Minibinder mutations against a Pseudomonas DNA repair protein

The target is a DNA repair protein from the Pseudomonas syringae group.

Target sequence: MNIRAPHVWIVQVEGDSMRDAGIFDGSLLVIDRSIPPAAGKIVLAYVDNQPLVKRLTRSPAGWVLESANPAYKNIAPNEYGTIEVFGVVTWDLTPHAL

Starting binder: MKYILVKLSESKAYKRLIEKYGDYEPEVIAEKDEETGDVIKVILQYKDKKGKKQEYTMSQKEGEYTTESAIEILIKVLDVLLNGNIPKIKIN

A model of the two together, with the target as the first chain:
Amino acid sequence: MNIRAPHVWIVQVEGDSMRDAGIFDGSLLVIDRSIPPAAGKIVLAYVDNQPLVKRLTRSPAGWVLESANPAYKNIAPNEYGTIEVFGVVTWDLTPHAL
Amino acid sequence: MKYILVKLSESKAYKRLIEKYGDYEPEVIAEKDEETGDVIKVILQYKDKKGKKQEYTMSQKEGEYTTESAIEILIKVLDVLLNGNIPKIKIN
Repeated sequence: MNIRAPHVWIVQVEGDSMRDAGIFDGSLLVIDRSIPPAAGKIVLAYVDNQPLVKRLTRSPAGWVLESANPAYKNIAPNEYGTIEVFGVVTWDLTPHAL
Repeated sequence: MKYILVKLSESKAYKRLIEKYGDYEPEVIAEKDEETGDVIKVILQYKDKKGKKQEYTMSQKEGEYTTESAIEILIKVLDVLLNGNIPKIKIN
């Protein structure tokens, strides 16, 4: 945990479900837990106790979790029991070989 | 439209970055839209503990950040990259 900004977290992602949003295998994400979740935002969330990075959209039944990769299906409200948004992704960092 | 690389060496946050991590020779380079002045991309370059050059391209996903507040985020990123452990999250 970062003492200067305890609501700011940094994680590394593995996988490609958000590829078309510019988030790649090995990317770092900056997550801000002080930002309220809303439609259009990319979040780190626990869905049925599993961590996911998805774009949120709103439906009358609840959050729809959208991947940014056509190889992955969206997750509709009737396809999960619980959701806990950990925080909103504010930045991604892509490493480059020099 | 044209883009200009701007080295951010005179910012207050950049001076803090150098104060804390100057031994790692960090540089923060903003790519700005020449017509609007908007920051498009931020590049972090530094030498790691083994002396190897590292580069990250930083892209904003949410929120409004000045160049100062973006550099403050990079200081936190360097805290983790140089001194900490980064949690790894498998995503589907």

All structures and binding effects here are computed and would need experimental confirmation.

Design 1 mutates the starting binder from R to M at position 16 and V to I at position 77, and is predicted to be neutral. M16 removes a positive charge near target R4. Helical I77 keeps the valine's contacts with target I10 and L93 and adds V30, but binder I73 loses V30, so the packing may simply be redistributed. The starting binder remains the current lead.

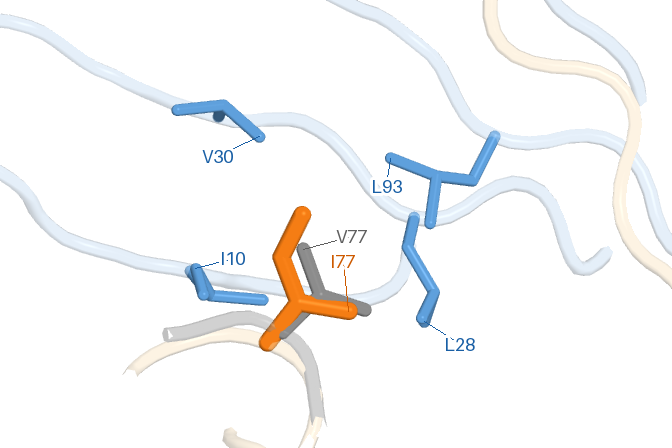
V to I at position 77, with the old side chain gray, the new one orange, and target I10, L28, V30 and L93 blue. These views use one predicted model apiece and draw its polar contacts as dashes; the description keeps to bonds found in a majority of the models.

Design 2 changes Y to F at positions 46 and 65, with no predicted effect. Position 46 has no lasting target contact either way. Loop residue F65 rests against target W91 as the tyrosine does, suggesting that the ring suffices here.

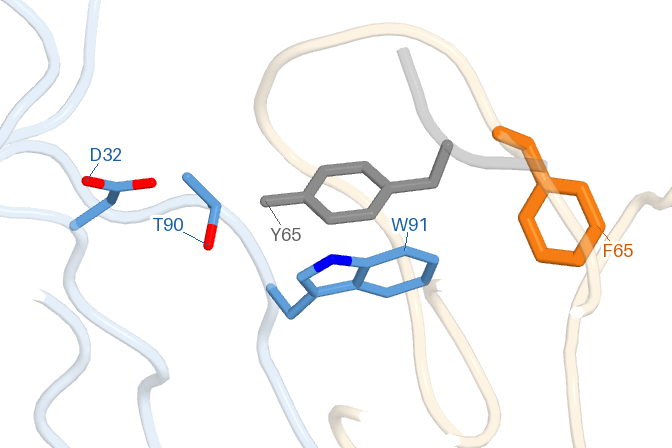
Y to F at position 65, beside target D32, T90 and W91.

Design 3 combines T to N at position 57, K to E at position 76 and D to I at position 79, for a predicted loss. N57 keeps its strand's backbone pairing with target T94 but loses the hydrogen bond to H96. E76 gives up the lysine's packing against target N2, A5 and V8, while position 79 stays off the interface. Either lost interaction could contribute.

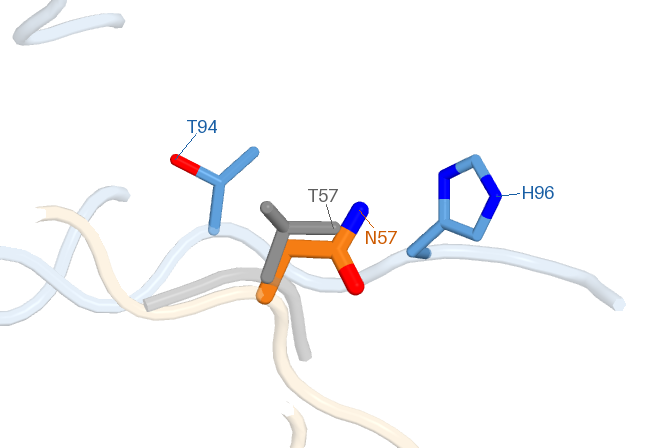
T to N at position 57, near target T94 and H96.

Design 4, I to K at position 29 and T to S at position 57, is predicted to be neutral. Position 29 has no stable target partner. S57 preserves the hydrogen bonds to both target T94 and H96, so a small hydroxyl side chain appears sufficient.

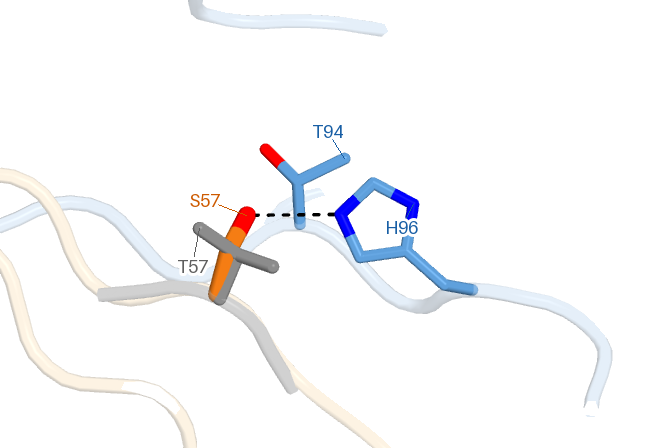
T to S at position 57, near target T94 and H96.

Design 5 introduces E to T at position 62, L to Y at position 81 and I to T at position 91. The set is predicted to be deleterious. T62 retains its backbone bond to target T90 but packs only against V88, and Y81 loses target L28. T91 trades packing on target V13 and G15 for hydrogen bonds to E14 and S17. The new polar contacts apparently do not repay the lost packing.

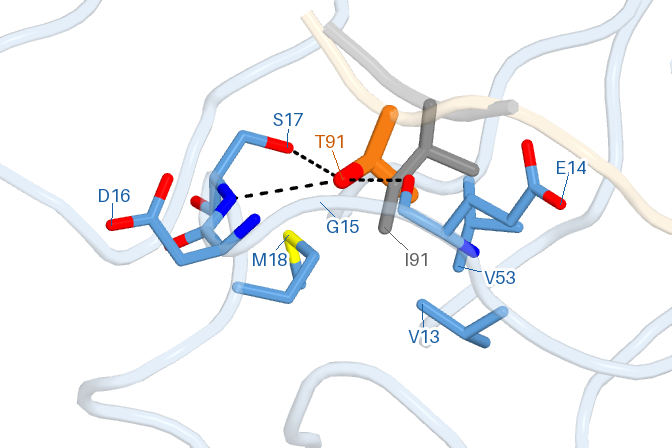
I to T at position 91, among target V13, E14, G15, S17 and V53.

Design 6 carries L to K at position 81, P to D at position 87 and I to V at position 89, and predicted binding holds steady. K81 still meets target L28, plausibly through its hydrocarbon stem, and D87 keeps the backbone bond to target Q12. V89, also branched and suited to a strand, maintains packing against target V11 and P51.

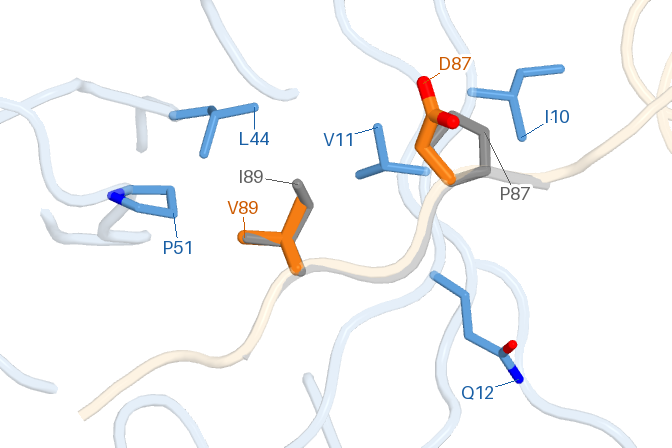
I to V at position 89 and P to D at position 87, with target V11, Q12 and P51.

In design 7, K to R at position 53 and I to V at position 91 are predicted to be neutral together. Either residue at 53 only grazes target L98. V91 exchanges target V13 and G15 for L52 while keeping V53 and the E14 backbone bond, so a smaller hydrophobic residue seems to fit.

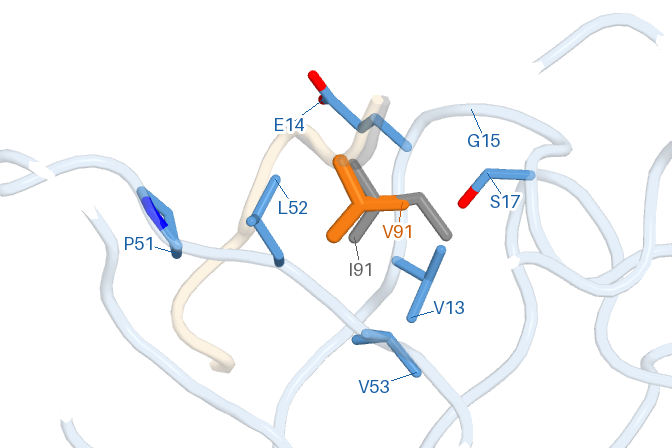
I to V at position 91, among target V13, E14, L52 and V53.

Design 8 pairs M to Y at position 58 with K to L at position 76, giving a large predicted loss. Y58 contacts target W91 and L93 just as methionine does. L76 keeps target N2 and V8 but loses A5, and binder E55 stops packing against target H96. These modest shifts do not explain so large an effect, though a rigid ring may fit less well than flexible methionine.

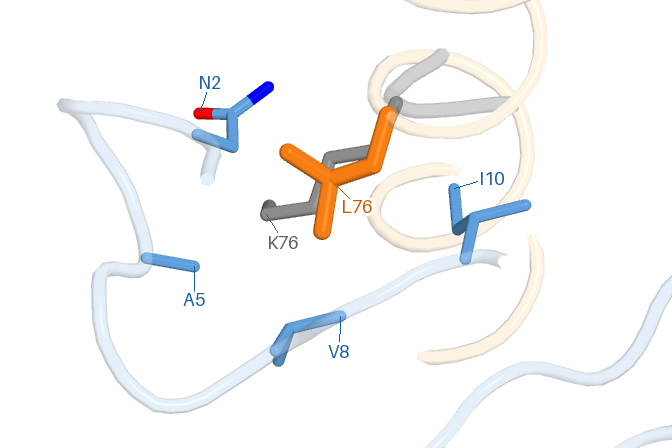
K to L at position 76, beside target N2, A5, V8 and I10.

Design 9 makes K to R at position 53 and V to L at position 77, leaving predicted binding about level. R53 again only brushes target L98, and L77 keeps target I10 and L93. This nonpolar patch appears to accept valine, isoleucine or leucine.

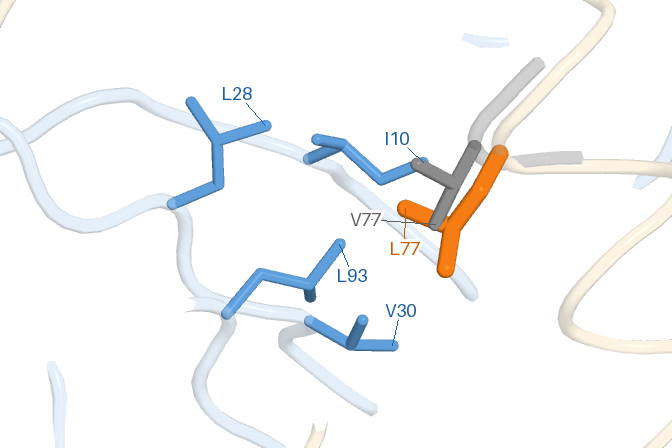
V to L at position 77, with target I10, L28, V30 and L93.

Design 10 changes Q to M at position 60, E to R at position 62 and I to A at position 89. It is predicted to be strongly deleterious. M60 stays against target W91, but R62 loses the backbone bond to target T90 and brings a positive charge near K41. A89 keeps its strand pairing yet no longer reaches target V11 or P51. Repulsion, the broken bond and lost packing may all contribute.

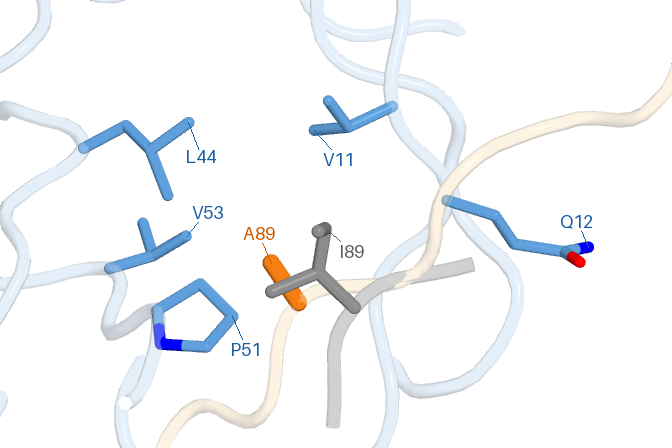
I to A at position 89, near target V11, Q12, L44 and P51.

Design 11, with E to Q at position 62, L to M at position 74 and K to F at position 90, yields a predicted loss. Q62 reproduces the glutamate's contacts, and position 74 remains off the interface. F90 settles against target E14 as binder K88 leaves it. The contacts offer no clear cause.

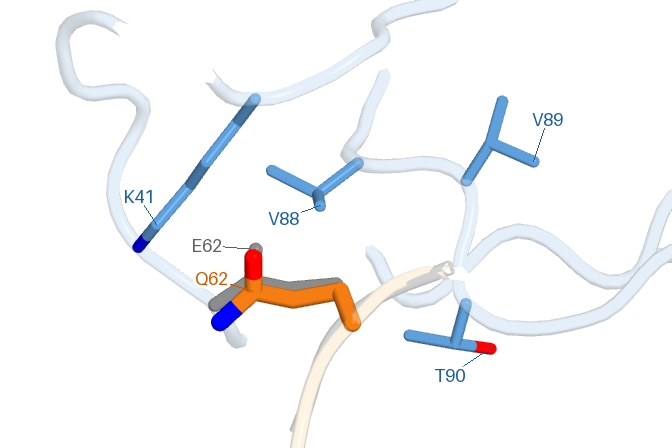
E to Q at position 62, beside target K41, V88 and T90.

Design 12 makes S to T at position 59 and P to K at position 87, for a predicted gain. Both positions keep their backbone bonds, to target D92 and Q12 respectively. Elsewhere, binder I73 gains target V8 and binder Y56 loses target L28. Threonine's preference for strands might help, but the contacts do not explain the gain, and neither mutation is isolated. Both carry forward in the new current lead.

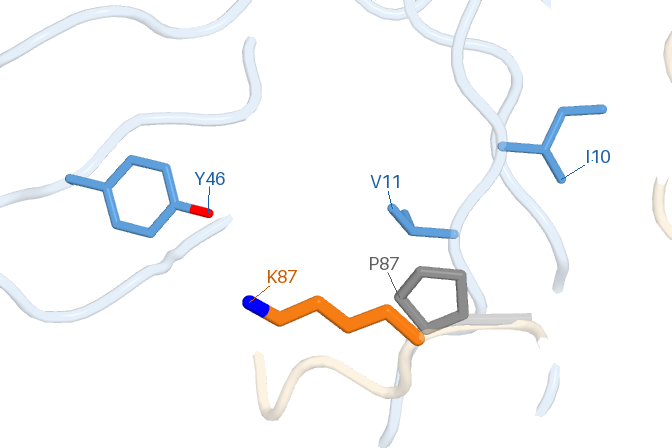
P to K at position 87, near target I10, V11 and Y46.

Design 13 adds V to I at position 42, Y to F at position 65 and K to E at position 90, and is predicted to be deleterious. I42 loses the valine's contact with target W91, while F65 keeps its own. E90 places an acid near target E14, which may be mildly repulsive, though the two scarcely meet.

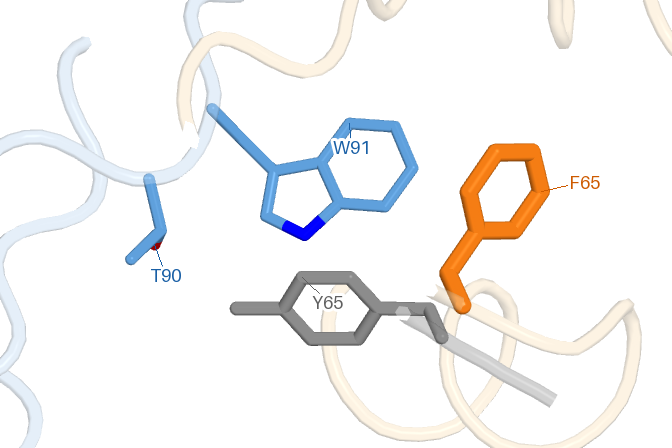
Y to F at position 65, beside target T90 and W91.

Design 14 adds Q to R at position 60, E to W at position 62 and I to L at position 86, and is predicted to be beneficial. R60 stays against target W91, where a cation could interact favorably with the ring. W62 keeps target K41 and the T90 backbone bond, trading packing on V88 and T90 for I35. Loop residue L86 adds target I10 to V11, Q12 and L28, possibly covering this patch better. All three carry forward in the current lead.

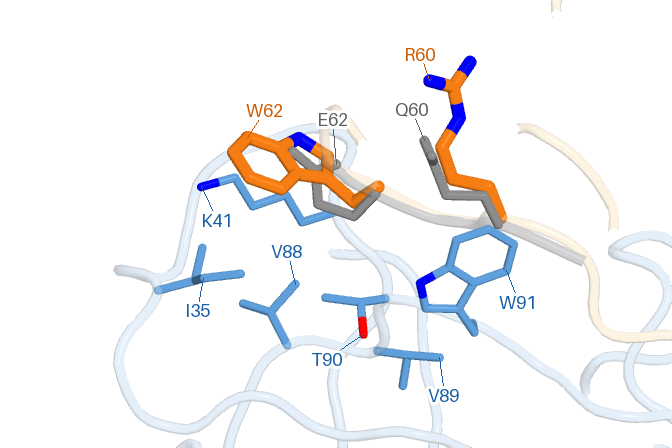
E to W at position 62 and Q to R at position 60, with target I35, K41, T90 and W91.

Design 15 changes R to Q at position 60, K to R at position 61 and L to E at position 86. A predicted loss follows. Q60 still meets target W91, and R61 preserves the hydrogen bond to target A21 and the salt bridge with D92. E86 gives up the leucine's packing, and nearby backbone bonds to target Q12 and E14 disappear. A charge on this largely nonpolar patch is the likeliest cause.

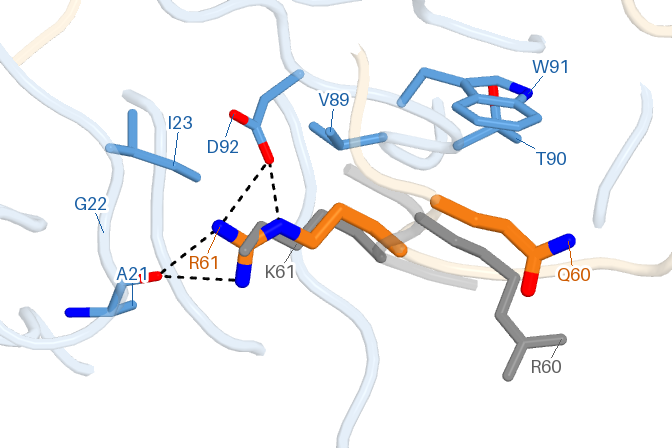
K to R at position 61 and R to Q at position 60, with target A21, I23, W91 and D92.

Design 16, W to E at position 62 and E to D at position 72, is predicted to be neutral. E62 regains packing on target V88 and T90 in place of I35 and keeps the backbone bond, while position 72 has no lasting contact. This suggests that the gain in design 14 owes more to R60 or L86 than to tryptophan. The current lead keeps W62.

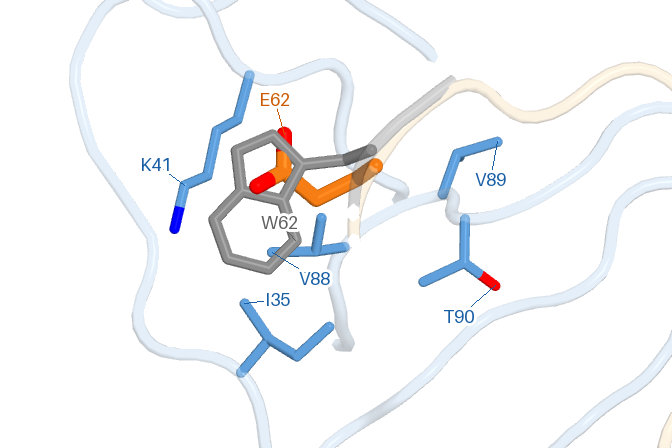
W to E at position 62, near target I35, K41, V88 and T90.

Design 17 combines R to P at position 60, W to D at position 62 and Y to F at position 65, producing a large predicted loss. D62 forms a salt bridge with target K41, and F65 loses a hydrogen bond to target W91 while still packing there. P60 also touches that tryptophan, but proline lacks an amide hydrogen and restricts the backbone, so it may strain the paired strand. Its effect is not isolated.

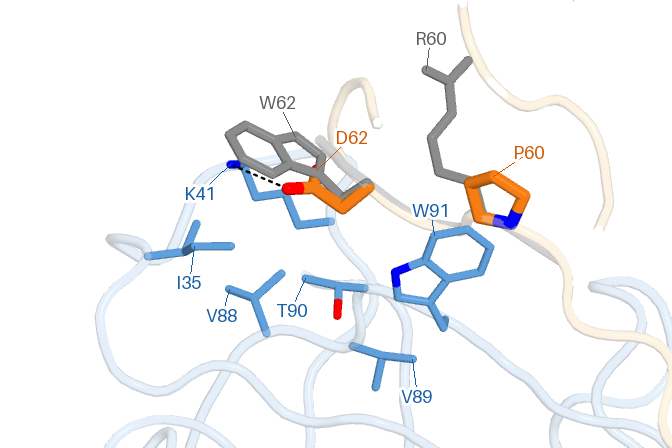
W to D at position 62 and R to P at position 60, with target K41, T90 and W91.

Design 18 makes K to E at position 76 and L to I at position 81, with little predicted change. E76 leaves target I10 for a salt bridge with R4 and a hydrogen bond to the A5 backbone. These bonds, absent in design 3, may offset the lost packing. I81 retains target L28.

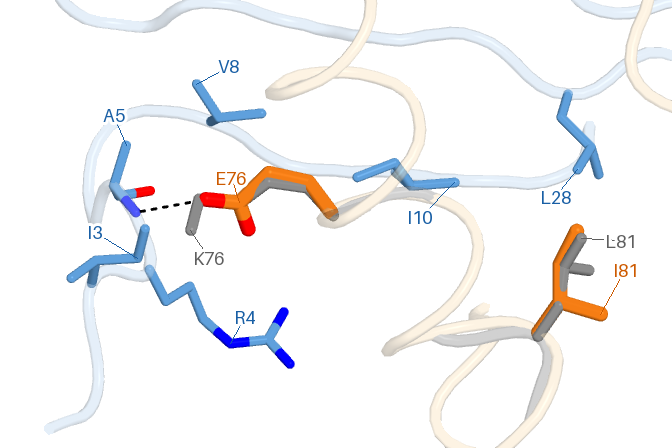
K to E at position 76 and L to I at position 81, with target R4, A5, I10 and L28.

The best design overall is design 14, a large predicted gain over the start with a confidently modelled interface. Its new residues are T59, R60, W62, L86 and K87.

Final binder: MKYILVKLSESKAYKRLIEKYGDYEPEVIAEKDEETGDVIKVILQYKDKKGKKQEYTMTRKWGEYTTESAIEILIKVLDVLLNGNLKKIKIN

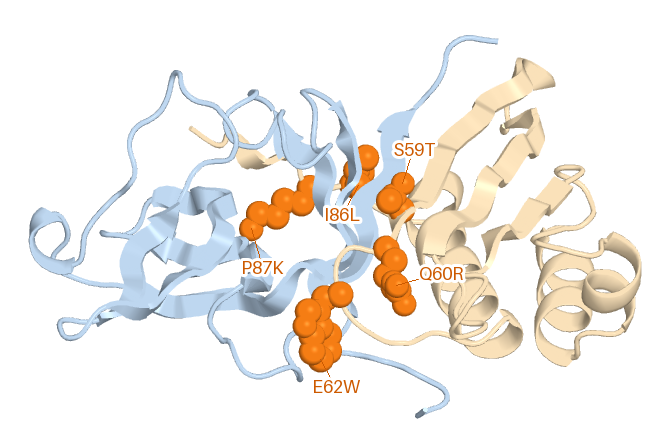
The final complex, with the target pale blue, the binder pale orange and side chains that differ from the start as orange spheres.

The predictions favor a binder that pairs its backbone with two stretches of the target. First, binder positions 55 to 62 run along target T90 to H96. The favored pattern has a small hydroxyl residue at 57, methionine at 58, threonine at 59 and arginine at 60, with lysine at 61 bridging to target D92. Position 62 accepts glutamate or tryptophan, and a ring at 65 rests on target W91. Second, binder positions 87 to 91 pair with target Q12 and E14, with lysine at 87 in the best design and isoleucine or valine at 89 and 91. Between these stretches, aliphatic residues at 77, 80, 81 and 86 cover target I10, L28 and L93, though 81 also tolerates lysine.

The predictions disfavor designs with tyrosine at 58 or 81, proline at 60, arginine at 62, glutamate at 86, alanine at 89 or threonine at 91. Each appears alongside other mutations, so these cautions are inferences. Overall, the models favor preserving backbone pairing and nonpolar packing over trading them for new polar contacts.